Our target was a PIN domain-containing protein from Bacteroidota.

Here is its sequence: MNHYFLDTNILVDFLANREPFGKFAMQILNKSLQKEWILWTSDNSILTSYYILSKEIGGSESRSKISRIIKFLEIQPTIKDHIQQALASDFKDLEDGVQHFCAASIEGIQGIITRNKKEFGLSQIPVFEPWELI

And here is the starting nanobody: QVQLQESGGGLVQPGGSLRLSCAASGFTFNDFLMSWVRQAPGEGREWVSSIVTITDSRYYADSVKGRFTIARDNVKNTLYLLMDSLKSDDTAVYYCARVDEDSRETSWGQGTQVTVSS

A model of the two together, with the target as the first chain:
Amino acid sequence: MNHYFLDTNILVDFLANREPFGKFAMQILNKSLQKEWILWTSDNSILTSYYILSKEIGGSESRSKISRIIKFLEIQPTIKDHIQQALASDFKDLEDGVQHFCAASIEGIQGIITRNKKEFGLSQIPVFEPWELI
Amino acid sequence: QVQLQESGGGLVQPGGSLRLSCAASGFTFNDFLMSWVRQAPGEGREWVSSIVTITDSRYYADSVKGRFTIARDNVKNTLYLLMDSLKSDDTAVYYCARVDEDSRETSWGQGTQVTVSS
């Protein structure tokens, strides 16, 4: 059973139907729907996705869409240790650092899926663009 | 339990058009993802098109984009595939698939044959 962590931008690509990336996000999500993969994200990634999506389509619709997709995701809680590791690291974007250390704490995690491999250049686990796995 | 029945296949000349239907019967369920998948003789299944209900987004394989249109009728609980400008490479058995949002179970139809031949 393959375990992957979804970066915030993958969630937003799917929920906002961002071309050309939405197709790949849909195919990745379908792996979870078919019970081939277990897809993870963090509580922080969900809240960031809500914030971003709300600016495009409003808060009510954003809540509705997130409520539906969360059924197909596992959520790893962000804990103090993840934040401390990110603060001590050289990640330029603190949020990306927190996502990384949260993802790395998931037993059996095989990597992070993101459109922005360069943003995860310091990753201790494999990093994939969506189209590399589909 | 949901049962799916495809219809609308047949023999058509190149450049022709067909409309495939996929009717659901049995328990009503809340679809998350609805897809058309095709299988040519001796080949594996090839994804053709999908609707994601949460976003009402429609996606197409590159081989059919611009020629095929996926649609649904929520009142009749029916999924459609409108196929235009058909080519011999489109010859296949076409299956519909629907994923229930709550159970995450996928239902498949039995398939309908599309043959594009002069």

Every structure and outcome that follows was computed, and none was measured.

We began with R104→D in the binder's CDR3, numbering each chain sequentially. This mutation was predicted to compromise affinity severely. The arginine had hydrogen-bonded to target S32, including its backbone, and rested against K35 and F72. With aspartate, the binder could not be placed reliably. Presumably the short acidic side chain lacked the reach to do the same job. The starting sequence remained the working design.

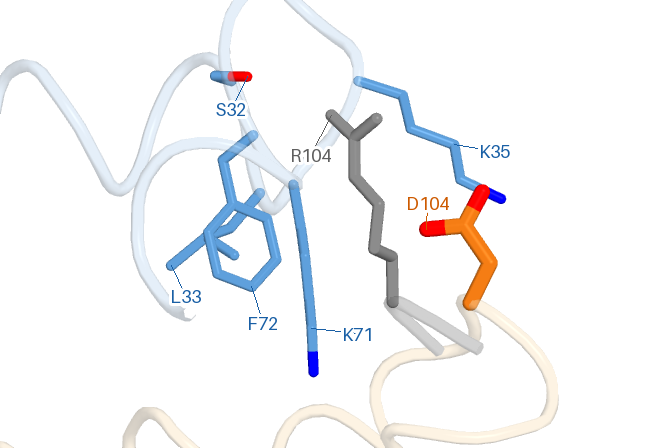
R104→D is laid onto the earlier pose, with the old side chain gray, the new one orange, and target S32, L33, K35, K71 and F72 blue. Here and below, any dashes link polar atoms that lie close in one sampled model; some don't hold up in repeat predictions, and the text doesn't count them.

For R58→I + T106→L, the prediction came down to a neutral change. Position 58 in CDR2 made no lasting target contact with either side chain. In CDR3, leucine replaced threonine's hydrogen bond to target Q34 with simple packing. Elsewhere, binder I54 gained packing while R104 lost its bonds to target S32, so gains and losses may have cancelled. Neither mutation was kept.

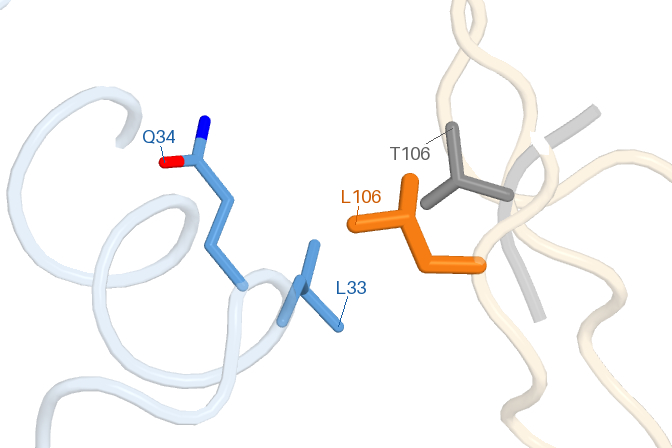
T106→L is shown beside target L33 and Q34.

The binder with F32→I was predicted to outbind the working design. In CDR1, phenylalanine had touched target F14, L29, L33 and F72, and isoleucine retained only L33 and F72. But binder T53 gained a backbone hydrogen bond to target R68, and binder I54 reached target I69. Perhaps a smaller hydrophobic residue let the neighbouring loop settle closer. This candidate became the working design.

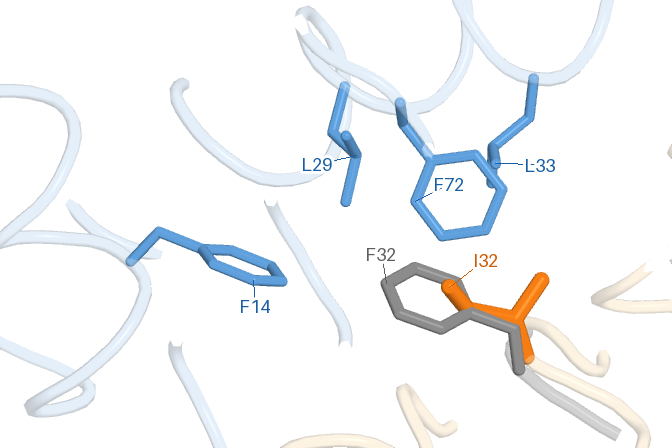
F32→I is shown among target F14, L29, L33 and F72.

The I54→Y mutation, in CDR2, sharply reduced predicted affinity. Isoleucine had nestled against target F14, K65, R68 and I69. Tyrosine held on to just F14 and R68, and its binder neighbour T53 lost its hydrogen bonds to R68. A ring tipped with a hydroxyl may have been too long or too polar for this spot, so I54 stayed.

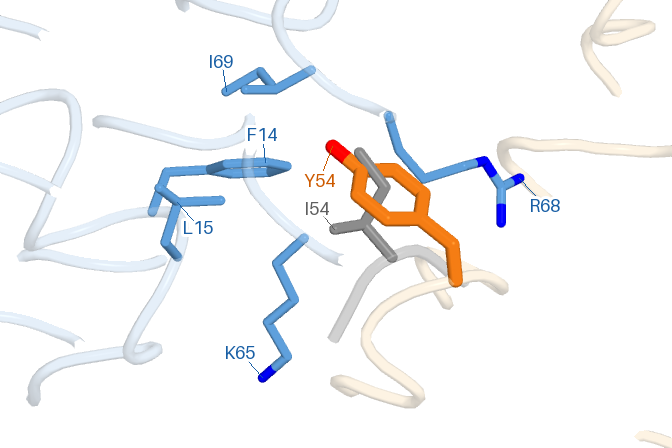
I54→Y appears with target F14, L15, K65, R68 and I69.

The computed verdict on I32→R was a major setback. Where isoleucine had lain against target L33 and F72, arginine left the model without a convincing binding arrangement. The likely problem was a long, charged side chain facing a greasy patch. We kept I32.

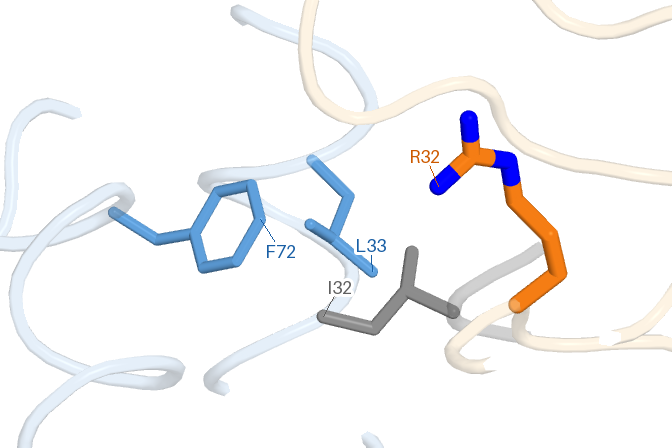
I32→R is overlaid on the earlier pose near target L33 and F72.

The binder with R104→Y was predicted to fall far short of the working design. Arginine had hydrogen-bonded to the backbone of target S32 and K71 while leaning on L33, K35 and F72. Tyrosine preserved only the K71 bond and the F72 contact. Its rigid ring apparently could not replace a flexible chain ending in several hydrogen-bond donors, and it was dropped.

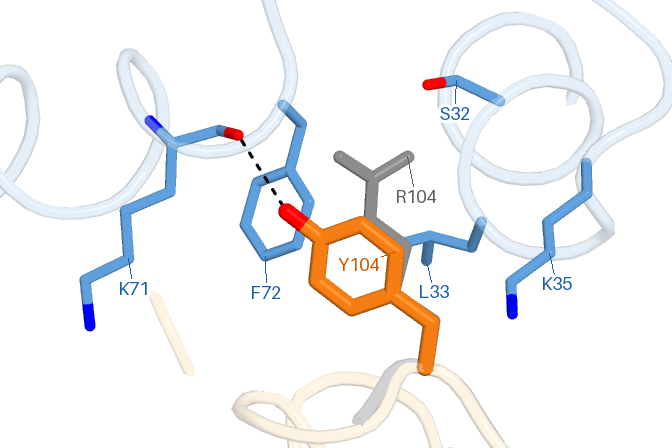
R104→Y is shown with target S32, L33, K35, K71 and F72.

Together, the T55→W + R104→I mutations weakened predicted binding. In CDR2, tryptophan kept threonine's contacts with target L15 and K65 and added F14, but binder I54 lost touch with F14 and K65. Isoleucine at 104, meanwhile, retained none of arginine's contacts. Either crowding in CDR2 or the missing arginine could have been responsible, and the pair was set aside.

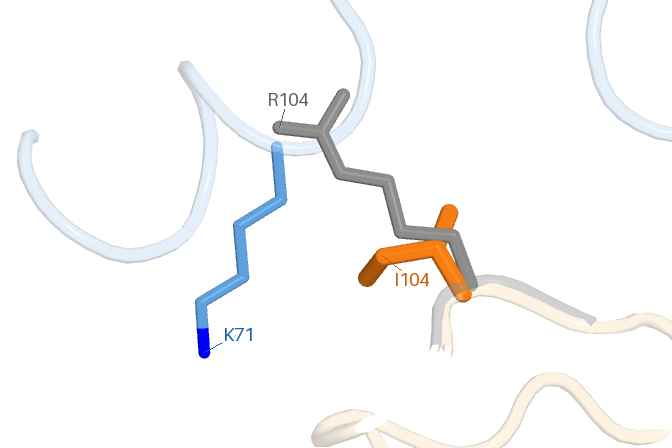
R104→I appears near target K71, with the old binder laid onto the new pose.

For S103→W + R104→Y, the prediction amounted to a large setback. Serine had only grazed target K35, whereas arginine had bonded to the target's backbone. With both replaced, no dependable pose emerged. Since R104→Y had fared very badly alone, we could not assign any blame to the tryptophan. The working design stood.

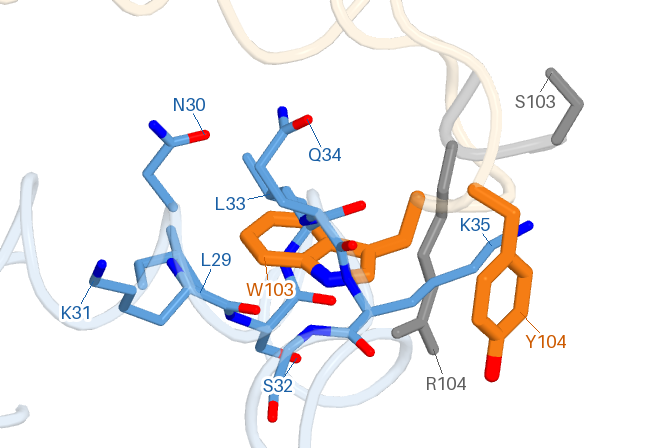
S103→W + R104→Y is laid onto the earlier pose beside target residues L29 through E36.

The binder with I54→Q badly underperformed the working design in the prediction. Isoleucine had packed against target F14, K65, R68 and I69, while the glutamine candidate could not be positioned with confidence. Remember that lysine and arginine have long hydrocarbon stems, so this site was probably greasier than its charges suggested, and a poor home for an amide. The mutation was discarded.

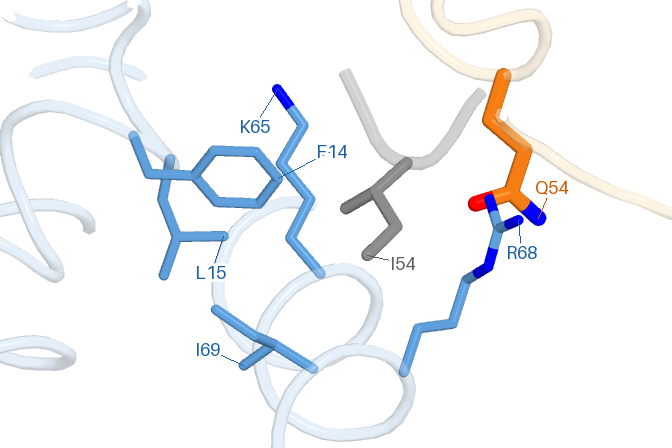
I54→Q is overlaid on the earlier pose among target F14, L15, K65, R68 and I69.

The I54→F + S57→G mutations boosted predicted affinity. Phenylalanine touched the same target residues as isoleucine had. Glycine gave up serine's hydrogen bond to target N17 and merely brushed it, but binder T55 now bonded to N17 instead. Binder E101 also gained packing against target R68, although T53 lost its bonds there. The ring may have filled the site better, or glycine may have let CDR2 rearrange; we could not separate the effects. Both went into the working design.

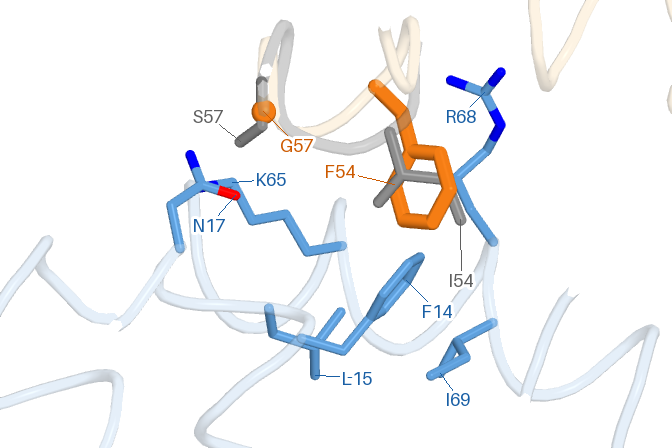
I54→F + S57→G is shown with target F14, L15, N17, K65, R68 and I69.

F54→N, in short, was a severe predicted setback. The ring had sat against target F14, K65, R68 and I69, and with asparagine the model found no trustworthy placement. As with glutamine, a polar amide seemed unable to stand in for hydrophobic packing. F54 was retained.

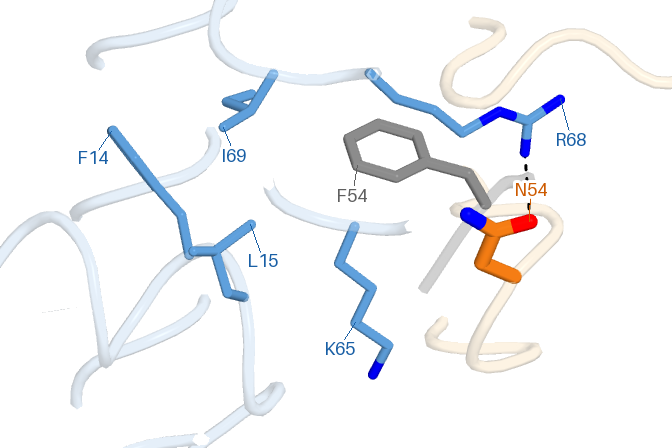
F54→N appears among target F14, L15, K65, R68 and I69.

The binder with Y59→W was predicted to bind more tightly than the working design. This CDR2 tyrosine had hydrogen-bonded to target N17 and lain across G22, K23 and M26. Tryptophan lost the bond but covered all of those residues, plus E19. Its broader ring plausibly outweighed both that loss and a lost contact between binder F54 and target I69. We carried W59 forward.

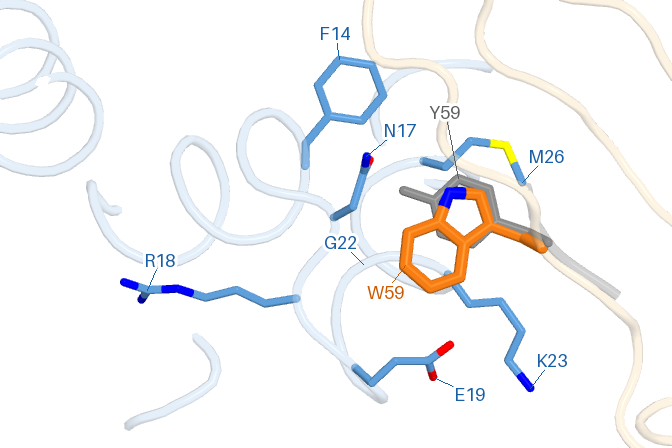
Y59→W is shown with target residues including N17, E19, G22, K23 and M26.

The F54→Q + E101→D mutations greatly compromised predicted affinity. Phenylalanine had contacted target F14, L15, K65 and R68, while the CDR3 glutamate had formed salt bridges with target R68 and K71. The candidate had no reliable pose. Aspartate offered the same charge with less reach, but glutamine at 54 had already been very damaging alone, so aspartate's own effect remained unknown. Neither was adopted.

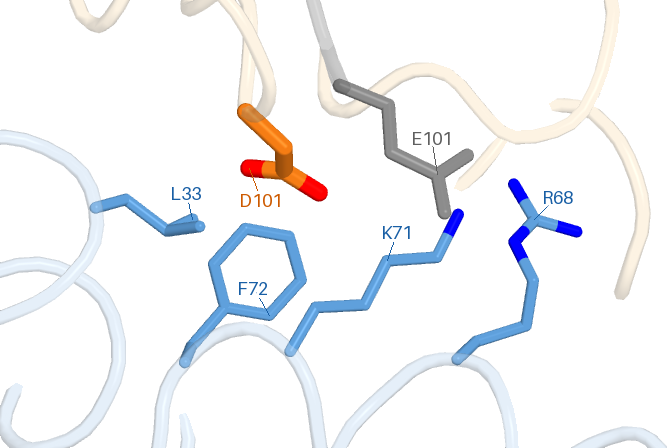
E101→D is laid onto the earlier pose near target L33, R68, K71 and F72.

The computed verdict on S103→T was a neutral change. Serine and threonine both hydrogen-bonded to target K35 through the binder's backbone, which probably explained why an extra methyl group mattered little. The working design kept serine.

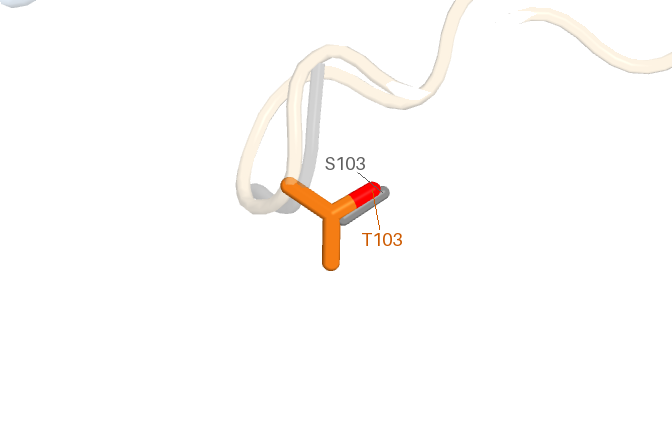
S103→T is shown with no target residue close enough to be drawn.

The binder with L33→M roughly matched the working design in predicted affinity. Both versions of this CDR1 residue rested on target M26, N30 and L33, suggesting that either hydrophobic chain could serve. Binder F54 regained its contact with target I69 without evident benefit, and leucine stayed.

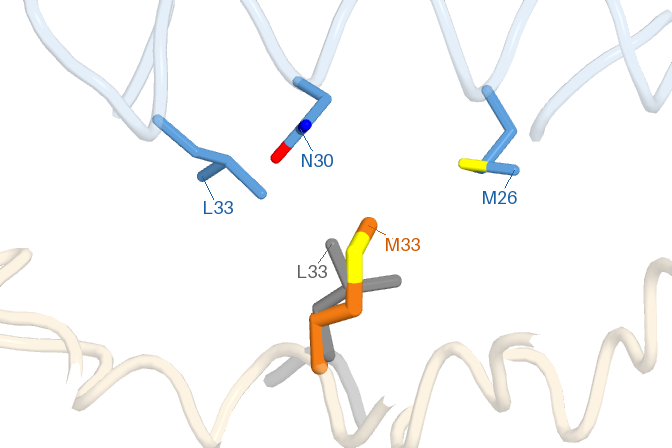
The binder's L33→M is shown against target M26, N30 and L33.

So the best design overall carried F32→I + I54→F + S57→G + Y59→W. It ranked far above the start, with a confidently predicted interface.

Here is its sequence: QVQLQESGGGLVQPGGSLRLSCAASGFTFNDILMSWVRQAPGEGREWVSSIVTFTDGRWYADSVKGRFTIARDNVKNTLYLLMDSLKSDDTAVYYCARVDEDSRETSWGQGTQVTVSS

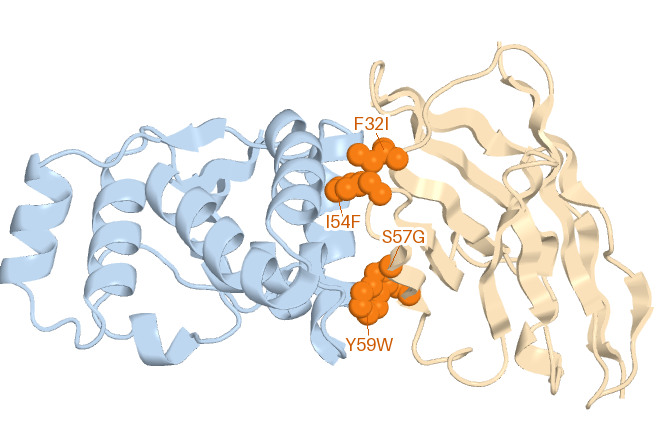
The whole final complex is shown with the target pale blue, the binder pale orange, and the side chains that differ from the start as orange spheres.

What, then, did this target want from a binder? The predictions favored hydrophobic packing from CDR1 and CDR2. That meant a compact isoleucine at binder position 32 against target L33 and F72, and leucine or methionine at 33 against target M26. Position 54 called for a nonpolar side chain facing target F14, K65 and R68, with phenylalanine doing best when paired with glycine at 57. At 59, a broad tryptophan suited the surface around target G22, K23 and M26.

Around that packing, the favored design kept polar links: binder T55 to target N17, binder E101 to target R68 and K71, and binder R104 to the backbone of target S32. Framework residues D62 and K65 added salt bridges to target K23 and E19, though neither was varied. Binder positions 58, 103 and 106 appeared to allow some freedom. What the predictions argued against was arginine at 32, an amide or tyrosine at 54, and giving up the arginine at 104.